# Designing a nanobody against an acidic helical face of a TetR-family regulator

The chemical problem here is charge on a mostly helical surface. The target is a TetR-family transcriptional regulator from Bacillota, a member of a large family of helical, DNA-binding proteins. The face in question is crowded with aspartate and glutamate, with lysines and an arginine scattered among them and only a few greasy or aromatic side chains between. A binder must answer the acids without bringing acids of its own, avoid the basic residues or use them, and still find enough nonpolar surface to hold on to.

Target sequence: MRHKDENKNENIFNATIQLINEIGLAETSMSKIAKKAKVSASTIYVYFENKEDLLNKLYLNVKKMMTEAIFNNFDASLSLQEAFENSLRKFVEFTLANKDYFLFIEQFQNSPLLNKISRDEITDICEPLYSLFEKGKKQHVFKQVDTNLLAIFTLQPLMQFVKEHFNGTTTINEANLNKVIQMSWDAIKA

The binder is a nanobody, a single antibody domain that binds mainly through three loops, CDR1, CDR2 and CDR3. Its residues are numbered sequentially along the chain, not by an antibody scheme.

Starting nanobody sequence: QVQLVESGGGLVQPGGSLRLSCAASGFTFSNAIMNWYRQVPGQGLEWVTSINTKGSTKYADSVKGRFTVSRDNPKSTVSLQMNSLKPEDTGVYYCMARPTDPTLTAHWGQGTQVTVSS

This is the structural model for those sequences.
């Protein structure tokens, strides 16, 4: 096993996600995280100033992992529609393989604890997605609306679909995933 | 008023080099991710490269190793050094700025023509 400092950060992050999913954001504290991660409180404060700092860094880490999973090995030969649909399919694949990360994203993305510095960093991390939307607008393949609206109509229904899978209301399969992806395309295409 | 002005395009023989420049004004340049795109006649708009607010770069596979993007934040410029040019690099090259604020739309330049031909 390789290891080192990176293992302590991952351990702290995993403990934090588990606690948030068990007891919620409000009840999660630095001391409870340290106990769950089996590290000292002083160890946590070497890496993180406070709970807000830890949560924002965790969110950036999870968003970076997700964006890399979706856009790593991007195939430049794909049409715009193929690139869009492939990105949505990879988003669902990531969330199905990483339930705890998805549930954290869903809870934290609209939290007042998400600070402005992290929001600016998120835009940088998500640049491949925003560039896809801007390319589509430049080529008049997508509706000529704010890119934020394209993101809302693409991502929010998909996040709800995944959430209903995890709470047992539905089961994602190839057929209904294809329908959701097609509906998302129809919502943003010109 | 936001402006992006590309320059440095032209006609060059295969194997040659060109350096494109994009001068930006009217926004906080250091808070934008800068991109180069190209439009090949009869084909779609193709992403070529990007450089983020921290100077980290990404390249399309078709240009990796031949093209180098850089930014000069004090001068509000982004540059594209293009080496070992091929006929398939022919197209209109656009500079594009994406502000880190997701509610702001991207800005595009007017483009500069690059033609790689004997």
């Amino acid at each position: 096993m390789r290891h080192k400092d990176e293992n302590k950060n991952e351990n702290i992050f995993n403990a934090t996600i588990q606690l948030i999913n068990e007891i919620g954001l409000a009840e999660t504290s630095m001391s409870k995280i340290a106990k769950k991660a089996k590290v000292s409180a002083s160890t946590i404060y070497v890496y993180f100033e406070n709970k807000e700092d830890l949560l924002n860094k965790l969110y950036l880490n999870v968003k970076k992992m997700m964006t890399e999973a979706i856009f790593n090995n991007f195939d430049a030969s794909l049409s715009l529609q193929e690139a869009f649909e492939n990105s949505l399919r990879k988003f669902v694949e990531f969330t199905l393989a990483n339930k705890d990360y998805f549930l954290f994203i869903e809870q934290f993305q609209n939290s007042p604890l998400l600070n402005k510095i992290s929001r600016d960093e998120i835009t940088d991390i998500c640049e491949p997605l925003y560039s896809l939307f801007e390319k589509g607008k430049k080529q008049h393949v997508f509706k000529q609306v704010d890119t934020n609206l394209l993101a809302i109509f693409t991502l929010q229904p998909l996040m709800q679909f995944v959430k209903e899978h995890f709470n047992g209301t539905t089961t994602i399969n190839e057929a209904n995933l294809n329908k959701v992806i097609q509906m998302s395309w129809d919502a943003i295409k010109a | 008023q936001v402006q992006l002005v590309e320059s440095g395009g032209g006609l060059v023989q295969p194997g040659g080099s060109l350096r494109l420049s994009c001068a930006a004004s009217g926004f906080t340049f250091s808070n934008a991710i800068m991109n180069w795109y190209r439009q090949v006649p009869g084909q779609g708009l193709e992403w070529v490269t990007s450089i983020n607010t921290k100077g980290s770069t990404k390249y399309a596979d078709s240009v990796k190793g031949r093209f180098t993007v850089s930014r000069d934040n004090p001068k509000s410029t982004v540059s594209l050094q293009m080496n070992s040019l091929k006929p398939e690099d022919t197209g209109v090259y656009y500079c594009m700025a994406r502000p880190t604020d997701p509610t702001l739309t991207a800005h595009w330049g007017q483009g500069t023509q690059v033609t790689v031909s004997s």

Nothing here was measured in a laboratory: the structures are computed models, and each effect was called from a structure prediction model's own score for the interface. The starting nanobody had no reliably predicted placement on the target, so the earliest comparisons come without trustworthy contacts. Each mutant is compared with the parent sequence, the best design up to that point.

## Ile33→Asn

Ile33→Asn was predicted to make binding weaker. Residue 33 lies in CDR1, and the mutation replaced a branched, greasy side chain with a polar amide. Neither the parent sequence nor the mutant was placed reliably, so no contact explains the result. Lost hydrophobic surface is a possible reason, but only that. Ile33 stayed.

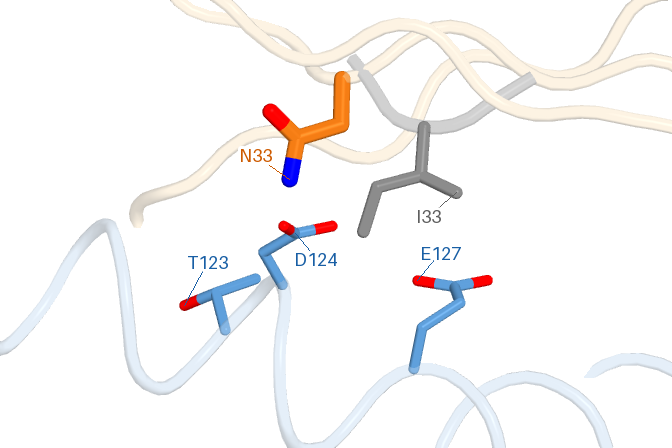
Close-up of Ile33→Asn with target residues Thr123, Asp124 and Glu127; the old side chain is gray, the new one orange and the target's residues blue. Here and below, any dashes link polar atoms that lie close in one sampled model; a bond that most other predictions lack is treated as absent in the text.

## Arg98→Trp/Ala106→Glu

Mutant: Arg98→Trp/Ala106→Glu; predicted classification: affinity-reducing. Both residues are in CDR3. One mutation exchanged a positive charge for a large aromatic ring, and the other added a negative charge. Together they made the loop more acidic, which should suit an acidic surface poorly. Without a dependable pose before or after, that remains an inference, and the two effects cannot be separated. The parent sequence was unchanged.

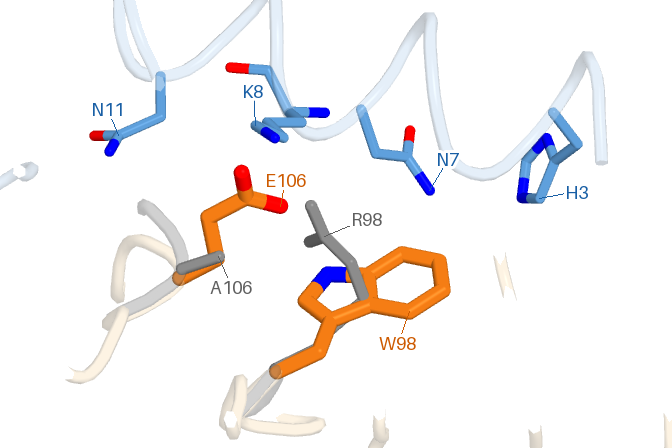
Close-up of Arg98→Trp/Ala106→Glu, the old binder laid onto the new pose, with target residues His3, Asn7, Lys8 and Asn11.

## Ile33→Leu/Thr100→Val

The Ile33→Leu/Thr100→Val substitution was predicted to reduce affinity for the target. In CDR1, one greasy side chain replaced another of the same size but different shape. In CDR3, valine took away threonine's hydroxyl while keeping much of its bulk. The loss of a polar group facing a polar surface may have mattered, but no reliable contacts were available to test this, and neither mutation was tried alone. Neither was kept.

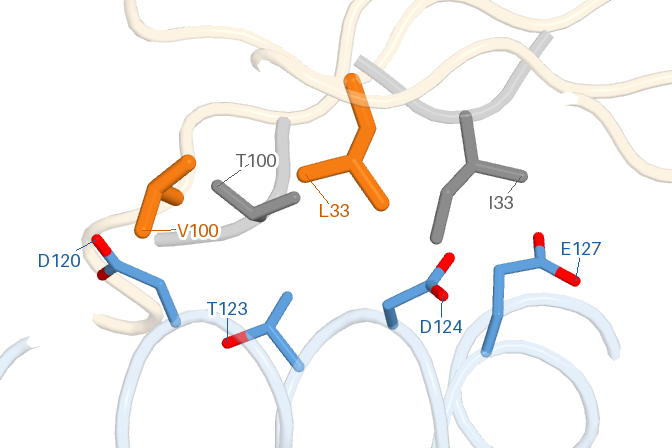
Close-up of Ile33→Leu/Thr100→Val with target residues Asp120, Thr123, Asp124 and Glu127.

## Arg98→Asn

Upon Arg98→Asn, the complex with the target was predicted to form less readily. This mutation tested CDR3 position 98 by itself, replacing a long, positively charged side chain with a short, neutral one. The models gave no dependable contacts for either residue. Losing a positive charge opposite an acidic face is a reasonable explanation, though an unconfirmed one at this point. Arg98 remained.

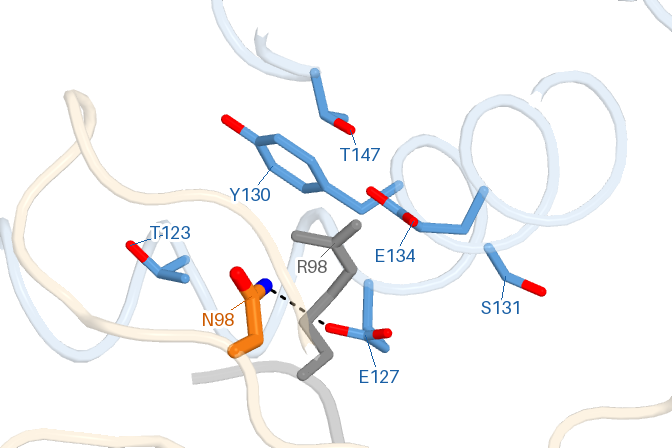
Close-up of Arg98→Asn with target residues Thr123, Glu127, Tyr130, Ser131, Glu134 and Thr147.

## Lys54→Gln

Lys54→Gln was predicted to make binding weaker. Lys54 is in CDR2, and glutamine keeps some of its length and polarity but not its charge. Again, neither version had a pose firm enough to show what the side chain met. The result would fit a preference for positive charge near the target's acids. Lys54 was retained.

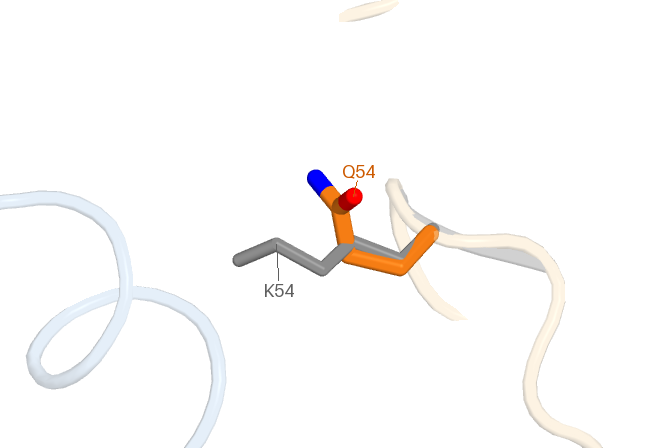
Close-up of Lys54→Gln, the old binder laid onto the new pose, with no target residue close enough to be drawn.

## Ile33→Leu/Asp101→Tyr

Mutant: Ile33→Leu/Asp101→Tyr; predicted classification: affinity-enhancing, and by a large margin. The mutant also gained a pose with identifiable contacts. In CDR1, Leu33 lay against the target's Thr123 and Asp124; in CDR3, Tyr101 rested on the target's Arg119. Removing an acid from the loop and adding an aromatic ring probably helped, but the mutations came together and the credit cannot be divided. Ile33→Leu had also appeared in a losing pair, so its effect seems to depend on its partners. This double mutant became the parent sequence.

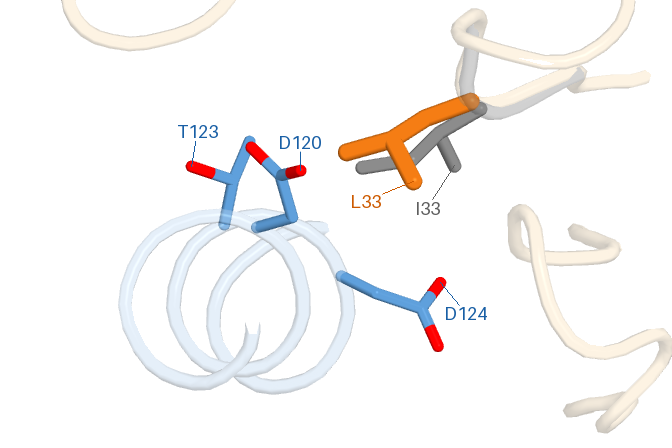
Close-up of Ile33→Leu in the double mutant, the old binder laid onto the new pose, with target residues Asp120, Thr123 and Asp124.

## Asn35→Asp

The Asn35→Asp substitution was predicted to reduce affinity for the target severely. Asn35, at the CDR1 end of the binding surface, had been in contact with the target's Glu127. Aspartate is almost the same size but negatively charged, and with it the reliable pose disappeared. Repulsion between two acids is the likely reason. Asn35 stayed.

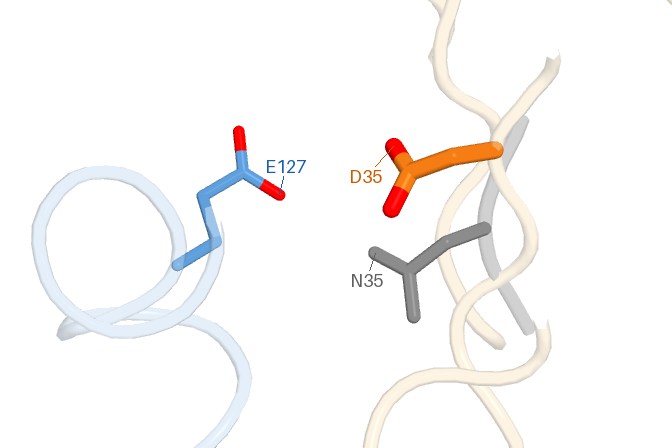
Close-up of Asn35→Asp with target residue Glu127.

## Lys58→Arg

Upon Lys58→Arg, the complex with the target was predicted to form more readily. Lys58, in CDR2, had touched the target's Ile125. Arg58 kept that contact, added one with Asp124, and formed a salt bridge with the same aspartate. Both side chains are positively charged, so the benefit probably lies in arginine's broader charged group, which can pair with an acid while covering a nonpolar neighbor. Arg58 was carried forward.

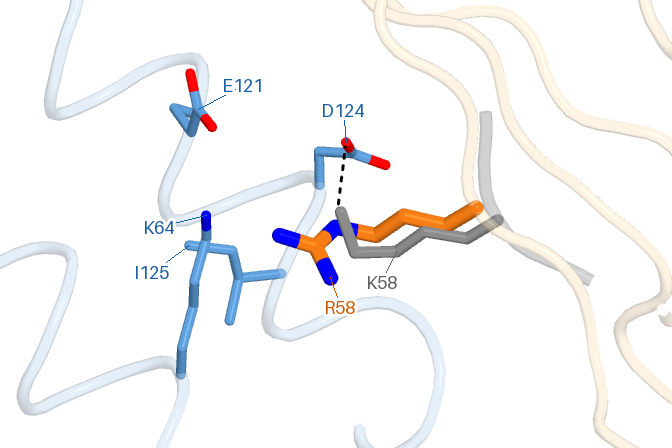
Close-up of Lys58→Arg with target residues Lys64, Glu121, Asp124 and Ile125.

## Leu104→Val

Leu104→Val was predicted to make binding weaker. In CDR3, Leu104 had nestled among the target's Thr123, Tyr130, Thr147 and Asn148. The shorter valine kept the last three contacts but lost Thr123. Arg98 gained a contact with Tyr130, evidently without making up the difference. The simplest inference is that valine fills this spot less completely. Leu104 was kept.

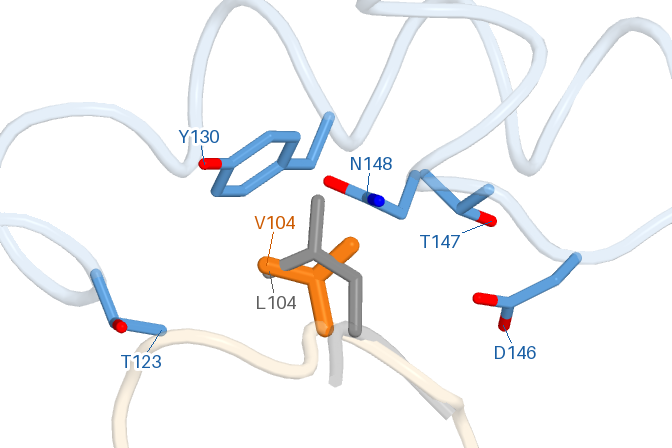
Close-up of Leu104→Val with target residues Thr123, Tyr130, Asp146, Thr147 and Asn148.

## Ser50→Asn

Mutant: Ser50→Asn; predicted classification: affinity-neutral. Ser50, in CDR2, shared a hydrogen bond with the side chain of the target's Asp124. Asn50 instead bonded to that residue's backbone and lay against it, while the binder's Asn52 picked up a hydrogen bond to Asp124. One set of polar contacts seems to have replaced another of similar worth. With no clear gain, Ser50 stayed.

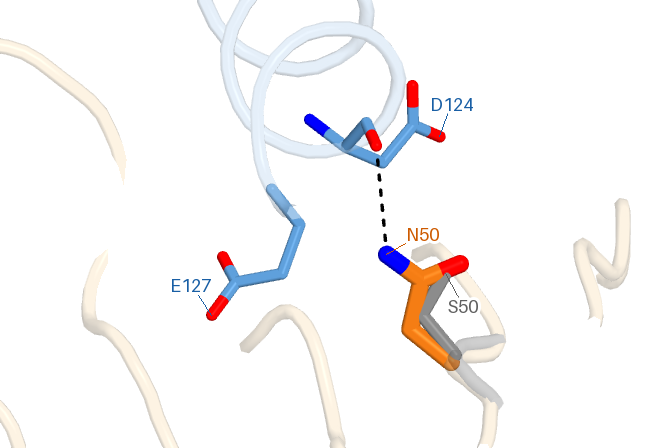
Close-up of Ser50→Asn with target residues Asp124 and Glu127.

## Pro102→Tyr

The Pro102→Tyr substitution was predicted to be neutral with respect to affinity for the target. Pro102, in CDR3, had only grazed the target's Asn148, and Tyr102 made no lasting contact at all. Next to it, Tyr101 lost its contact with Arg119. The added ring found nothing to rest on, which may be why its bulk brought no benefit. The contacts do not show what offset the loss at Tyr101. Pro102 was retained.

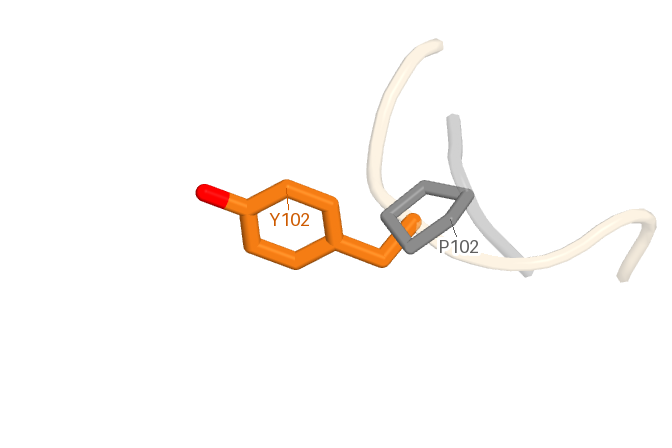
Close-up of Pro102→Tyr, with no target residue close enough to be drawn.

## Leu33→Asn

Upon Leu33→Asn, the complex with the target was predicted to form more readily. Leu33 had lain against Thr123 and Asp124. Asn33 gave up that contact, and its side chain made a hydrogen bond to the backbone of Asp120; Asn52 also gained one to Asp124. A polar group probably suits this acidic stretch better than a greasy one once the nanobody is well placed. Asparagine had looked poor here in the starting sequence, so context matters. Asn33 joined the parent sequence.

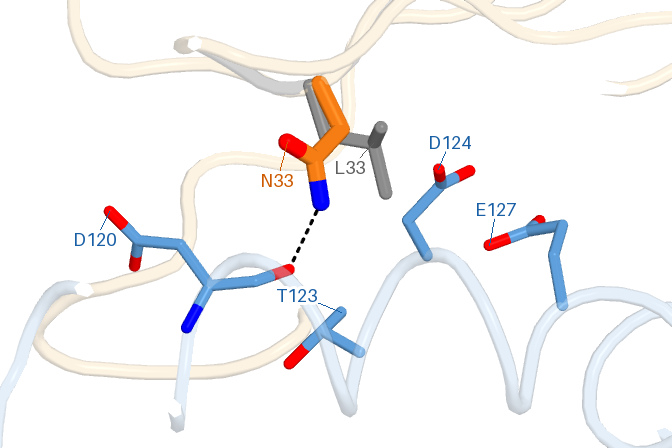
Close-up of Leu33→Asn with target residues Asp120, Thr123, Asp124 and Glu127.

## Thr103→Gln

Thr103→Gln was predicted to make binding no different. Thr103 sits in CDR3, where it came only marginally close to the target's Asp146; the longer Gln103 formed no dependable contact. Elsewhere, the binder's Tyr37 gained a contact with Glu127, while Lys54 lost a salt bridge with Glu121. These changes may roughly cancel. Thr103 stayed.

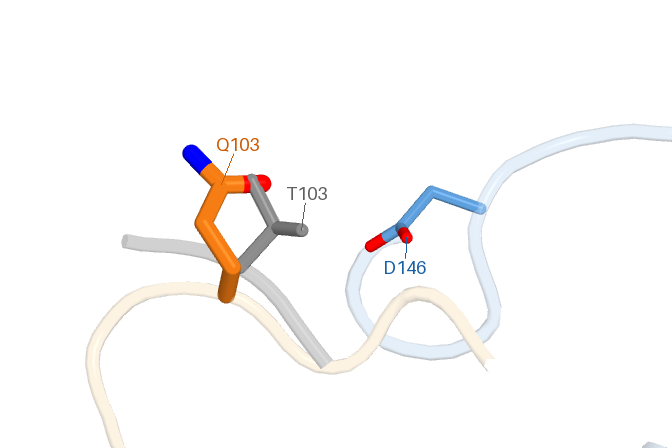
Close-up of Thr103→Gln with target residue Asp146.

## Thr53→Tyr/Thr103→His

Mutant: Thr53→Tyr/Thr103→His; predicted classification: affinity-reducing, and strongly so. In CDR2, Thr53 had made a hydrogen bond to Asp120; Tyr53 lay against that residue but lost the bond. In CDR3, His103 touched Asp146 as marginally as threonine had. The visible damage is therefore at position 53, where a bulky ring may fit poorly, though the mutations were not separated. Both threonines were kept.

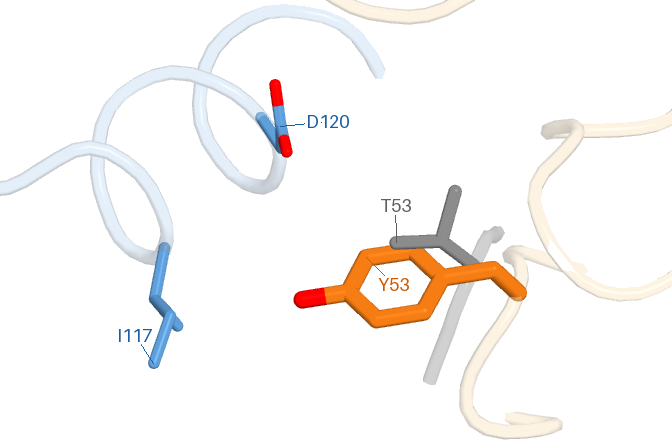
Close-up of Thr53→Tyr in the double mutant with target residues Ile117 and Asp120.

## Arg58→Thr/Ala106→Met

The Arg58→Thr/Ala106→Met substitution was predicted to reduce affinity for the target by a large margin. Arg58 had covered Asp124 and Ile125, while Ala106, in CDR3, had just reached Glu134. The mutant had no trustworthy pose, so all of these contacts were lost. Removing the positive charge at 58 is a plausible cause, but the larger methionine at 106 could also have contributed. The parent sequence stood.

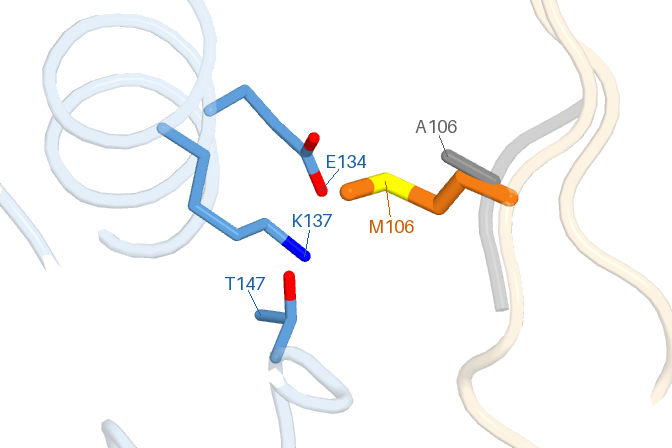
Close-up of Ala106→Met in the double mutant, the variant laid onto the earlier design's pose, with target residues Glu134, Lys137 and Thr147.

## Ser50→Ala

Upon Ser50→Ala, the complex with the target was predicted to form less readily. Alanine is close to serine in size but has no hydroxyl, so the hydrogen bond to Asp124 was lost and only a glancing contact remained. Arg58 also lost its contact with Ile125. Since Asn50 had kept a polar link and held its own, the missing hydrogen bond is the likely reason. Ser50 remained.

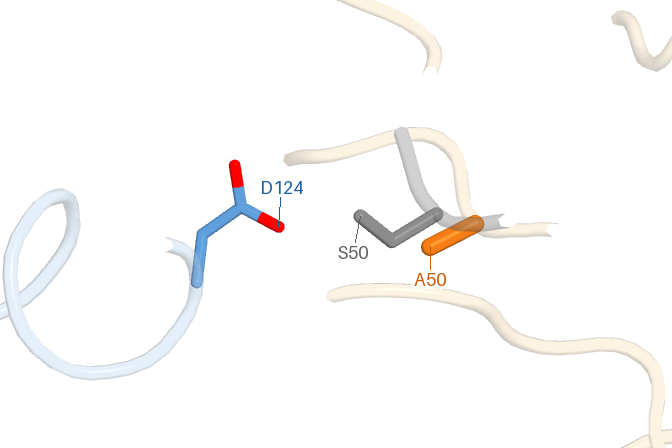
Close-up of Ser50→Ala with target residue Asp124.

## Pro99→Leu/Thr103→Gln

Pro99→Leu/Thr103→Gln was predicted to make binding stronger. Neither Pro99 nor Leu99, in CDR3, had a lasting contact with the target, and Gln103 only skimmed Asn148. The gains were elsewhere: Thr53 lay against Asp120, and the backbone of Tyr101 bonded to Thr123. Thr105 lost its hydrogen bonds to Asp146. Because Thr103→Gln alone had been neutral, the benefit points to Leu99 or to the pairing. Replacing proline may have let the loop settle differently, but the contacts do not prove it. Both mutations entered the parent sequence.

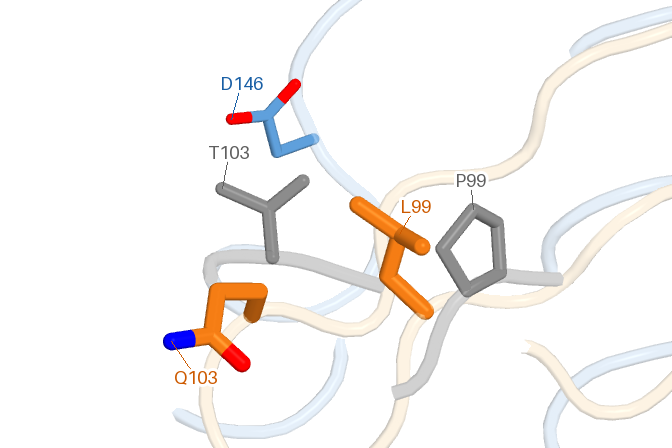
Close-up of Pro99→Leu/Thr103→Gln with target residue Asp146.

## Arg98→Ile

Mutant: Arg98→Ile; predicted classification: affinity-reducing, by a large margin. Arg98 had formed salt bridges with both Glu127 and Glu134 and had lain against Thr123. Ile98 kept only a contact with Glu127. Several polar contacts rearranged around it: Asn33 moved from the backbone of Asp120 to Asp124, Tyr37 switched from Glu127 to Ser131, and Asn35 lost Glu127. These shifts did not compensate, most likely because a greasy side chain cannot neutralize two acids. Arg98 stayed.

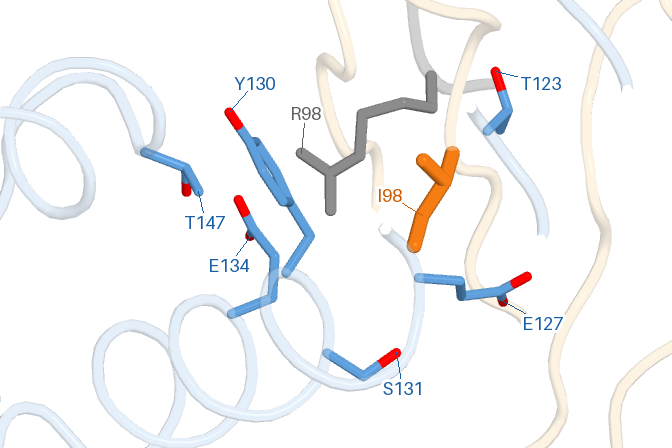
Close-up of Arg98→Ile with target residues Thr123, Glu127, Tyr130, Ser131, Glu134 and Thr147.

## The final design

The best design overall was the Pro99→Leu/Thr103→Gln mutant, which also carries Asn33, Arg58 and Tyr101. It was predicted to bind far better than the starting nanobody, and its modelled interface is confident.

Final nanobody sequence: QVQLVESGGGLVQPGGSLRLSCAASGFTFSNANMNWYRQVPGQGLEWVTSINTKGSTRYADSVKGRFTVSRDNPKSTVSLQMNSLKPEDTGVYYCMARLTYPQLTAHWGQGTQVTVSS

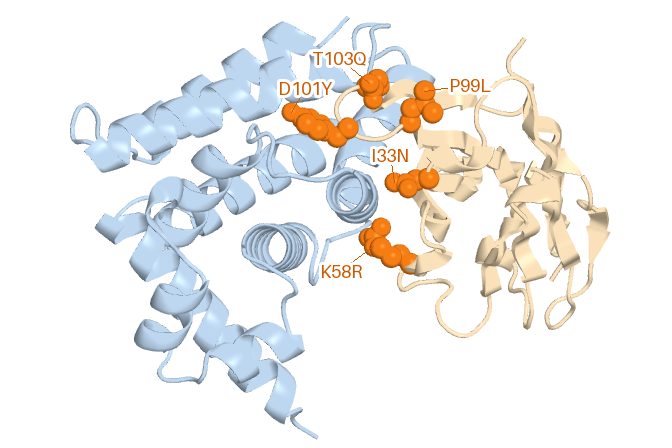
The whole final complex, with the target pale blue, the binder pale orange and the side chains that differ from the start shown as orange spheres.

## What this target wants from a binder

The predictions favor positive charge where the target's acids cluster. Position 98 is the clearest case: arginine spans Glu127 and Glu134, and every replacement tried there lost, including two made alone. Position 58 favors arginine over lysine, for Asp124 and Ile125. Lysine is also favored at 54, though the evidence there predates a reliable pose.

Around these charges, the predictions favor small, neutral polar side chains. Position 50 needs a hydrogen-bonding group: serine and asparagine scored alike, and alanine fell behind. Asparagine suits position 35, where aspartate was heavily penalized. Threonine at 53 bonds to Asp120, and tyrosine there failed, albeit alongside another mutation. Position 33 depends on its surroundings: asparagine lost in the starting sequence but won once the nanobody was well placed.

Nonpolar contact matters in a few places. Leucine at 104 reaches Tyr130 and Asn148 and was preferred to valine. In the framework, Leu45, Trp47 and Trp108 add surface against Glu127, Glu134 and nearby lysines, though none was varied. Tyrosine at 101 arrived with a large gain, but in company, and in the final model it bonds to Arg119 and Thr123 through its backbone.

What to avoid, on these predictions, is new acid facing the acidic helices, loss of the arginines, and bulk where a small polar group already bonds. Positions 102 and 103 tolerated change without gaining from it alone, while 99 and 106 were varied only in pairs, so their own effects remain open.